# Refining a nanobody against a Cystobacterineae endonuclease-like protein

The target is an endonuclease-like protein from Cystobacterineae, possibly a single domain of it: MLSNEVVEAVYDKCDGKCRYCGKKLSFSNYGLYGARGSWQIDYSRSRMNGGTNHMNNLFPACIPCNQEKGGRNGKSYIQARRAQNQHVPTPEKPCLWEWLFG

The starting nanobody is: QVQLQESGGGLVQAGGSLRLSCAASGSVSSIRAYGWYRQAPGKQRELLASIIRSVPMNYADSVKDRFTISRDNAKNTVYLQINSLKPEDTAVYYCNSARYGRGGGPEQYWGQGTQVTVSS

Here is the predicted structure of the unmutated complex.
């Protein structure tokens, strides 16, 4: 279970927006399926594939994007979205962390 | 504008420790992330550790067992505890901070650096 400090830090990692579609997220609707701006912490590399709770593996994602990504690696999912869709928004710029350290 | 000032460097014998500080001032309320870097003469600047809010995010493999990044949010101060120092750690240590800019890109701020010199 991730602490409130970690949840707050993950939210700030992408300026309160989904890593994958850039949709604005509501901090208080963390994990609230169906709520406006609801979101989850996405494991870029899934736990099943050896992903950790380390901050560099954790990203904010709206629930629809997180469900669509499933167990895929986050970067692979970004590439798939760009290859597939003229009509699905993709953020112009990556999360702050990915810009600085990625 | 954001200003960063590093302190805590100096001359230390191998095996010793120092605590580096990075005090942030100015328009700091929207600062999201901090990092510590070092640069030895003739080498490229190396990222050592980074932090968002009070949560450490990354450590370079070369330092992960010896260095600890932390932040006191109330003081807008980030620390790097550097233990078991080796002559190879001799470098200028720089603090960096970042936030989202107007266009969504990063705005980065750098301190002047603090010298760490490790003697054998």
């Amino acid at each position: 279970m991730l602490s409130n400090e970690v949840v707050e830090a993950v939210y700030d990692k992408c300026d309160g927006k989904c890593r994958y579609c850039g949709k604005k997220l509501s901090f208080s609707n963390y994990g609230l399926y169906g709520a406006r701006g609801s979101w989850q912490i996405d494991y870029s590399r899934s736990r099943m594939n050896g992903g950790t709770n380390h901050m560099n593996n954790l990203f904010p994602a709206c629930i629809p994007c997180n469900q669509e990504k499933g167990g895929r690696n986050g970067k692979s999912y970004i590439q798939a979205r760009r290859a597939q869709n003229q009509h699905v928004p993709t953020p112009e710029k990556p999360c702050l962390w990915e810009w600085l350290f990625g | 504008q954001v200003q960063l000032q590093e302190s805590g460097g100096g001359l230390v014998q191998a095996g010793g420790s120092l605590r580096l500080s990075c005090a942030a001032s100015g328009s700091v309320s929207s600062i999201r992330a901090y990092g510590w870097y070092r640069q030895a003469p003739g080498k490229q600047r190396e990222l050592l550790a980074s932090i968002i809010r009070s949560v450490p995010m990354n450590y370079a493999d070369s330092v992960k067992d010896r260095f600890t990044i932390s932040r006191d949010n109330a003081k807008n101060t980030v620390y790097l505890q550097i233990n078991s120092l080796k002559p190879e750690d001799t470098a200028v240590y720089y603090c960096n901070s970042a936030r989202y800019g107007r266009g969504g890109g990063p705005e980065q701020y750098w301190g002047q650096g603090t010298q760490v010199t490790v003697s054998s």

Nothing here is measured at the bench: structures and binding effects alike are computed. Numbering runs sequentially along each chain rather than by an antibody scheme, and all mutations are in the binder.

The nanobody sits on a mostly helical surface. Its Arg32 and Arg53 form salt bridges with target Asp12, and Arg53 also pairs with target Glu8. In CDR2, Ile52, Val55 and Met57 cover a patch including target Ala9, Lys13, Met55 and Trp97. Binder Leu47 and Ser50 meet target Phe101, while Tyr100, Pro106 and Gln108 of CDR3 lie along target Leu96, Trp99 and Leu100.

## 1. p.Tyr100Arg and p.Gln108Leu

Our model suggests that p.Tyr100Arg with p.Gln108Leu enhances recognition of the target. Tyrosine rests against target Asp15 and Leu96, hydrogen-bonding to the latter's backbone. Arginine still touches Leu96, but forms a salt bridge with Asp15 and bonds to the backbone of target Glu92 and Lys93. Leucine takes over glutamine's contact with target Leu100. Charge pairing and a better hydrophobic match could both contribute. Both mutations are carried forward as the baseline, the best design so far.

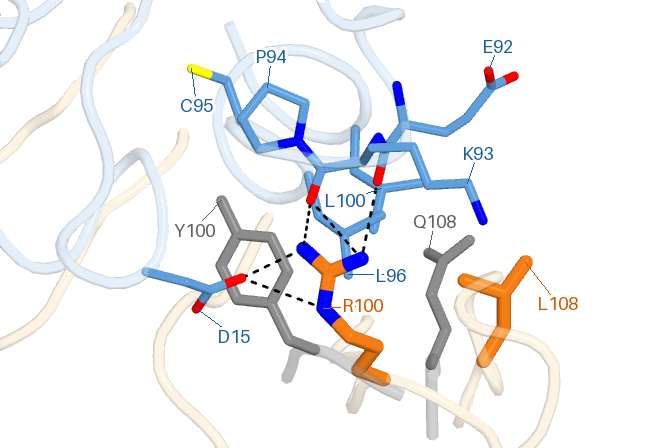
Mutations p.Tyr100Arg and p.Gln108Leu, old side chains gray and new orange, with target Asp15, Glu92, Lys93, Leu96 and Leu100 in blue. In every panel, a dashed line is a polar contact in that particular model; the description keeps to bonds found in a majority of the models.

## 2. p.Gly35Val and p.Asn58Thr

Introduced into the baseline, p.Gly35Val and p.Asn58Thr produce a predicted loss in binding. Valine reaches target Leu100, where glycine only grazes target Phe101. Threonine exchanges asparagine's hydrogen bond to the target Gly102 backbone for contact with target Asn56. Binder Arg32 and Ala33 lose packing, hinting that CDR1 is displaced, though neither mutation can be singled out. Both are dropped.

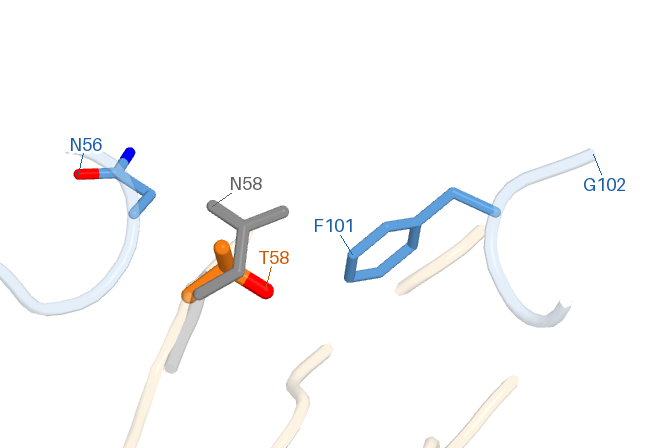
Mutation p.Asn58Thr beside target Asn56, Phe101 and Gly102.

## 3. p.Asn58Glu and p.Arg100Tyr

For p.Asn58Glu with p.Arg100Tyr, the prediction flags a loss of affinity. Glutamate leaves target Gly102 for Asn56 and Trp97. The restored tyrosine bonds to the backbone of target Lys13 and Leu96 but cannot form a salt bridge with Asp15, and binder Arg32 loses its bridge to target Asp12. Weaker charge pairing is a plausible cause, although the mutations are confounded. The baseline stands.

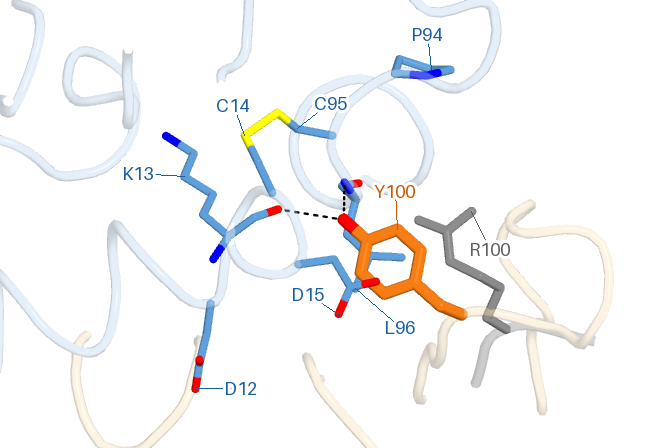
Mutation p.Arg100Tyr with target Lys13, Asp15 and Leu96.

## 4. p.Ser50Thr and p.Ile52Leu

Should p.Ser50Thr and p.Ile52Leu be made, recognition is expected to deteriorate sharply. In the baseline, serine touches target Phe101 and hydrogen-bonds to its backbone; threonine meets target Trp97 instead. Leucine keeps isoleucine's contacts with target Asp12 and Lys13 but trades Trp97 for Ala9. Both changes preserve the chemistry, so shape probably matters here. Neither is kept.

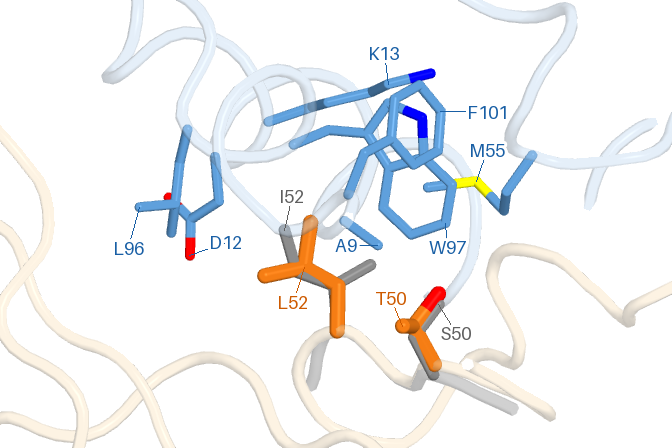
Mutations p.Ser50Thr and p.Ile52Leu among target Ala9, Asp12, Lys13, Trp97 and Phe101.

## 5. p.Ala33Ile

The computed consequence of p.Ala33Ile for complex formation is a loss. Alanine already touches target Trp97 and Phe101, and isoleucine adds Leu96 and Leu100. However, binder Ser50 loses its hydrogen bond, and binder Arg32 and Met57 part from target Trp97 and Phe101, respectively. The extra bulk seems to gain contacts at its neighbours' expense, and alanine stays.

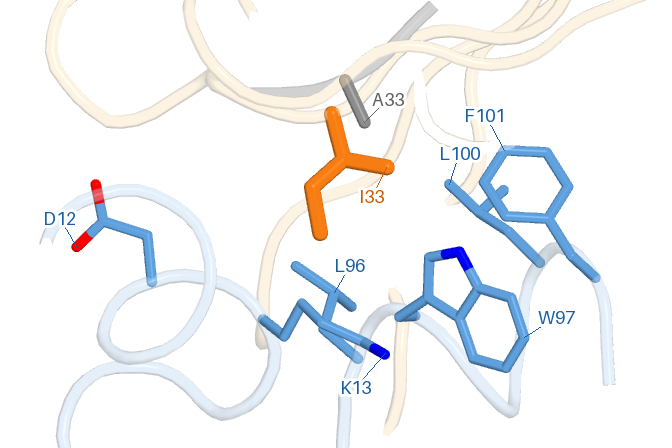
Mutation p.Ala33Ile facing target Leu96, Trp97, Leu100 and Phe101.

## 6. p.Tyr34Phe and p.Arg53Gly

Our model suggests that p.Tyr34Phe with p.Arg53Gly hinders recognition. Either aromatic ring only skims target Phe101. Glycine, however, gives up arginine's packing along target Glu8, Ala9 and Asp12, and its salt bridge to Asp12. That makes position 53 the likelier culprit, though this pair cannot prove it. The candidate is set aside.

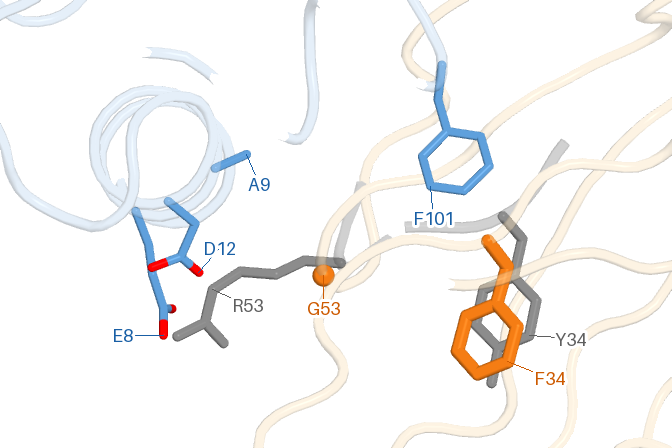
Mutations p.Tyr34Phe and p.Arg53Gly with target Glu8, Ala9, Asp12 and Phe101.

## 7. p.Ile52Val

Placed in the baseline, p.Ile52Val produces a large predicted loss in binding. Isoleucine spans target Asp12, Lys13 and Trp97, whereas valine contacts Ala9 and Met55. Binder Ser50 and Asn58 also lose their bonds to the target backbone. Removing a single carbon apparently changes how CDR2 seats, so isoleucine remains.

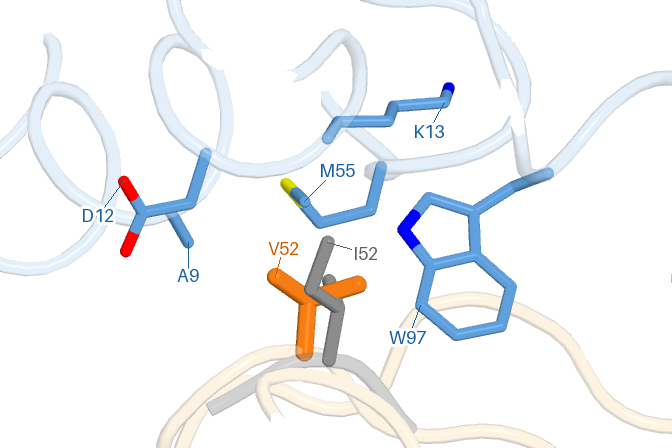
Mutation p.Ile52Val among target Ala9, Asp12, Lys13, Met55 and Trp97.

## 8. p.Ser50Asn and p.Arg53Lys

With p.Ser50Asn and p.Arg53Lys, the calculation flags a steep fall in affinity. The original residues hold target Phe101 and Asp12, respectively. This candidate cannot be placed reliably on the target, so there are no new contacts to explain the result, and it is discarded.

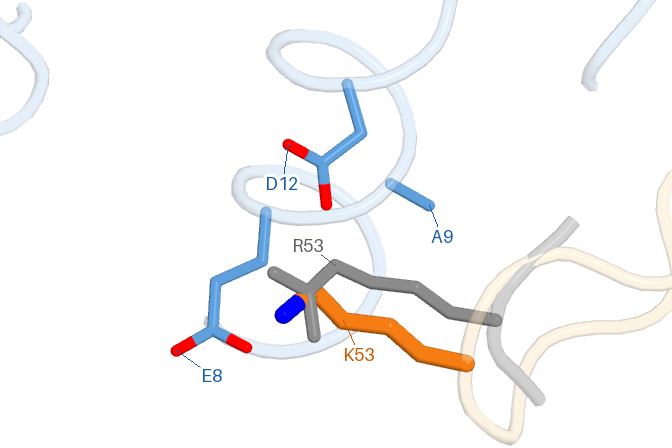
Mutation p.Arg53Lys near target Glu8, Ala9 and Asp12.

## 9. p.Arg53Lys

Should p.Arg53Lys be made alone, recognition is predicted to deteriorate. Lysine keeps the salt bridge to target Asp12 but not the packing against Glu8 and Ala9, and binder Arg32 lets go of that same aspartate. Positive charge alone appears insufficient, and the longer, broader arginine stays. The loss is milder than in the previous candidate, which suggests that p.Ser50Asn adds harm there.

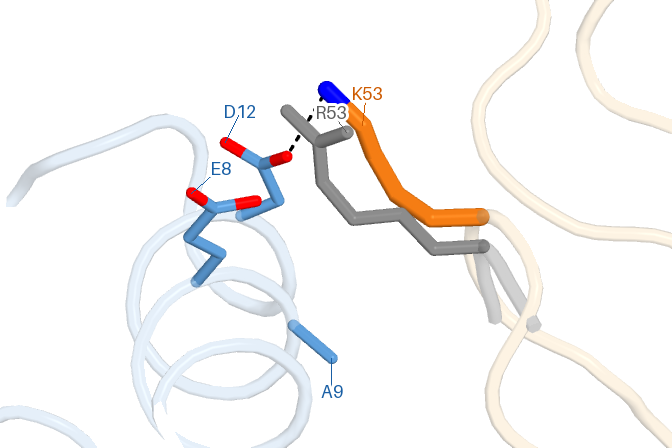
The single mutation p.Arg53Lys with target Glu8, Ala9 and Asp12.

## 10. p.Ser50Gln

For p.Ser50Gln, the modelled effect on complex formation is a large loss. Glutamine still touches target Phe101 but lacks serine's bond to its backbone. Binder Arg32, Ala33 and Ile52 also shed contacts, despite some new packing elsewhere. The site probably has room only for a very small polar group, and serine is retained.

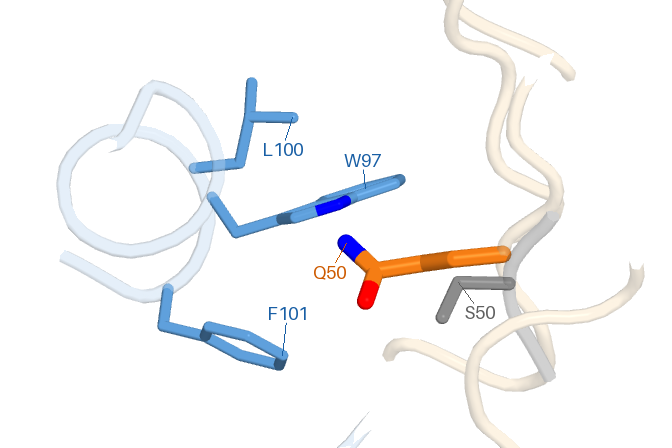
Mutation p.Ser50Gln beside target Trp97, Leu100 and Phe101.

## 11. p.Asn58Met

Our model suggests that p.Asn58Met leaves recognition essentially unaffected. Methionine merely brushes target Phe101 and Gly102, giving up asparagine's hydrogen bond to the Gly102 backbone. That bond, at the very end of the target chain, therefore looks dispensable. With nothing gained, the baseline stands.

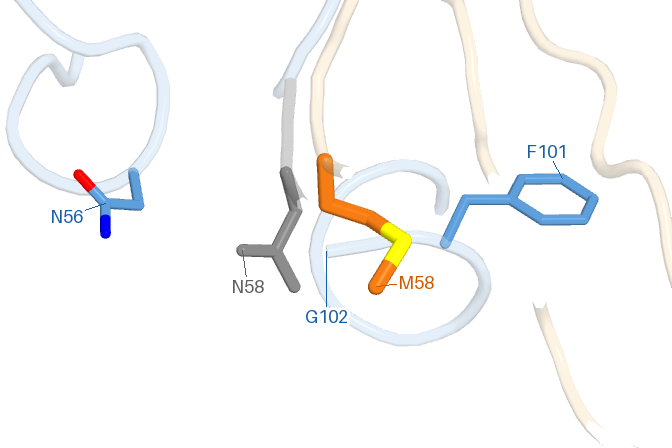
Mutation p.Asn58Met near target Asn56, Phe101 and Gly102.

## 12. p.Ile52Lys and p.Gly104Ser

Introduced together, p.Ile52Lys and p.Gly104Ser produce a severe predicted loss in binding, and no trustworthy arrangement of the complex emerges. In the baseline, the glycine hardly reaches target Glu92, while the isoleucine lies against target Lys13 and Trp97. A positive charge there may be unwelcome, but that is conjecture. Neither mutation is kept.

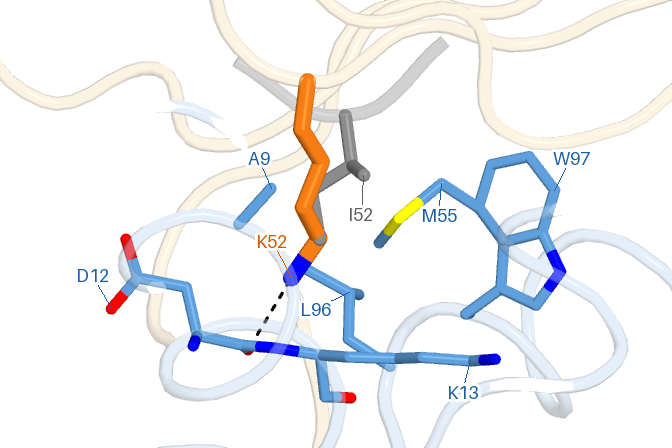
Mutation p.Ile52Lys with target Asp12, Lys13 and Trp97.

## 13. p.Arg53Gly

On its own, p.Arg53Gly is flagged for a predicted loss of affinity. Glycine makes no lasting contact where arginine engages target Glu8, Ala9 and Asp12, and binder Arg32 loses packing on that aspartate too. This mutation is thus enough to cause a setback without p.Tyr34Phe, and it is dropped.

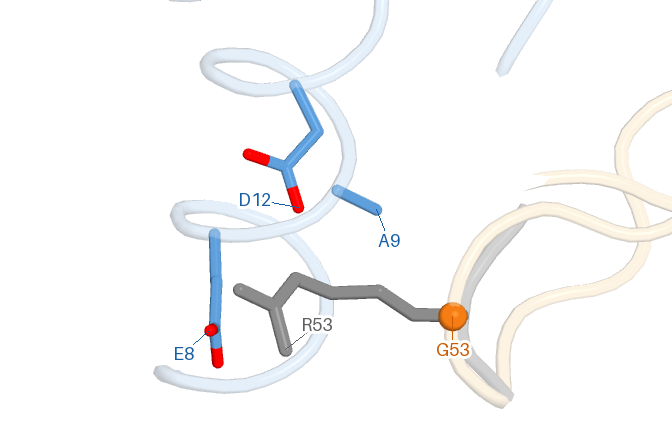
Mutation p.Arg53Gly opposite target Glu8, Ala9 and Asp12.

## 14. p.Arg53Tyr and p.Pro56Phe

If p.Arg53Tyr and p.Pro56Phe are made, recognition is expected to worsen greatly. Tyrosine cannot replace the salt bridge to target Asp12, and removing a proline that scarcely meets target Met55 may alter the CDR2 loop. The modelled complex is too uncertain to check either idea, and the baseline holds.

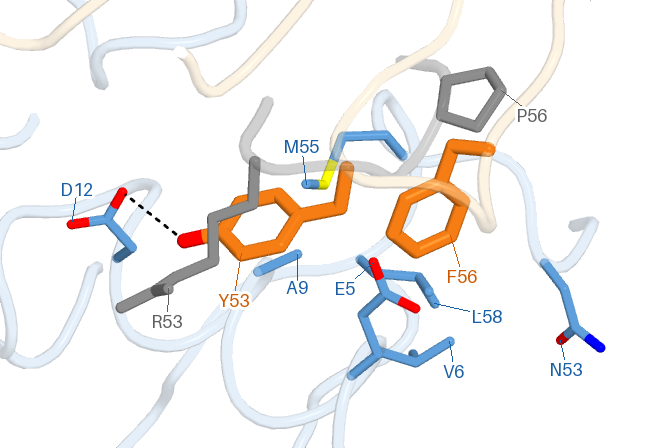
Mutations p.Arg53Tyr and p.Pro56Phe with target Glu5, Ala9, Asp12 and Met55.

## 15. p.Ala33Tyr and p.Ser54Asp

The computed consequence of p.Ala33Tyr with p.Ser54Asp is a large loss in complex formation. Tyrosine keeps target Phe101 but exchanges Trp97 for Leu100. Binder Arg32 and Ile52 also lose that tryptophan, and binder Ser50 loses its hydrogen bond. Aspartate, like serine, only grazes target Glu5. Crowding at position 33 would echo the isoleucine result, though repulsion between the acids may contribute. Both are discarded.

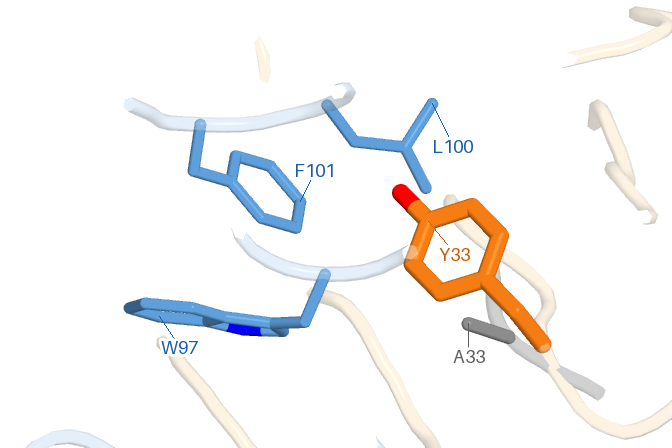
Mutation p.Ala33Tyr facing target Trp97, Leu100 and Phe101.

## 16. p.Arg53Asp

Our model suggests that p.Arg53Asp strongly hinders recognition. It finds no dependable binding geometry, so new contacts cannot be read. Replacing arginine with an acid beside target Glu8 and Asp12 presumably turns attraction into repulsion, consistent with a worse result than glycine gives. Arginine stays.

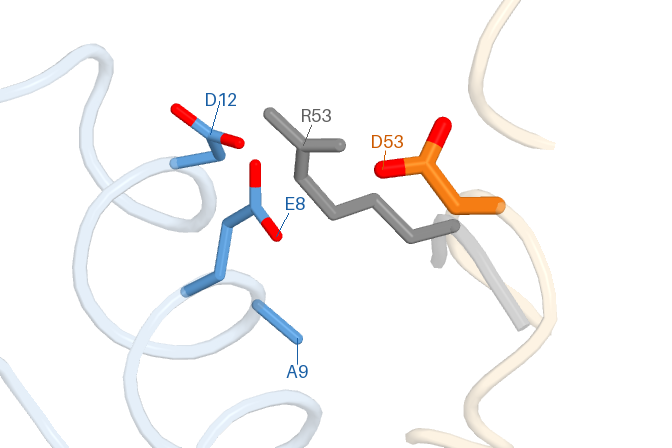
Mutation p.Arg53Asp beside target Glu8, Ala9 and Asp12.

## 17. p.Ser97Thr

Introduced into the baseline, p.Ser97Thr produces a predicted gain in binding. This CDR3 serine lightly touches target Phe101, and threonine just reaches target Trp97 as well, while binder Asn58 loses packing against target Gly102. The contacts do not really explain the gain, though the added methyl group might steady the base of the loop. The mutation is carried forward.

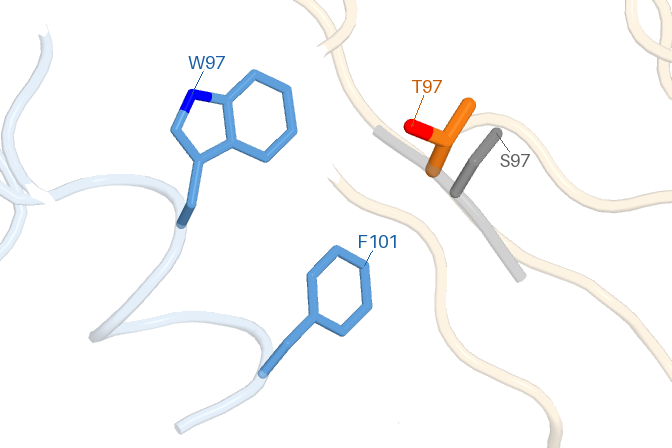
Mutation p.Ser97Thr near target Trp97 and Phe101.

## The resulting design

The best design overall combines p.Ser97Thr, p.Tyr100Arg and p.Gln108Leu. It is predicted to bind far better than the starting nanobody, with moderate confidence in the modelled interface.

Its sequence is: QVQLQESGGGLVQAGGSLRLSCAASGSVSSIRAYGWYRQAPGKQRELLASIIRSVPMNYADSVKDRFTISRDNAKNTVYLQINSLKPEDTAVYYCNTARRGRGGGPELYWGQGTQVTVSS

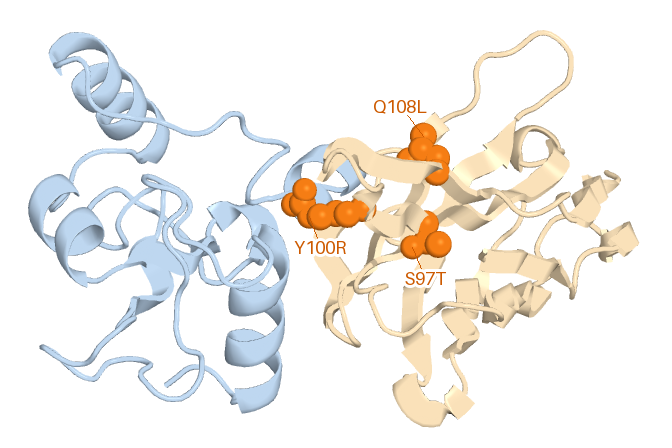
The final complex, with the target pale blue, the binder pale orange and side chains that differ from the start as orange spheres.

## What this target wants from a binder

The predictions favor arginines against the target's acidic residues: binder Arg32 at target Asp12, and binder Arg53 across target Glu8 and Asp12. In CDR3 they favor Arg100 at target Asp15 together with hydrophobic Leu108 on target Leu100, a benefit seen as a pair.

Around target Trp97 and Phe101, they favor a close fit over added bulk: on the binder, a small alanine at 33, a hydrogen-bonding serine at 50, isoleucine's particular shape at 52, and threonine at 97. Binder position 58 appears less demanding, since it tolerates methionine.

The predictions argue against enlarging binder residues 33 or 50, shortening Ile52, or replacing Arg53, even with lysine and especially with an acid.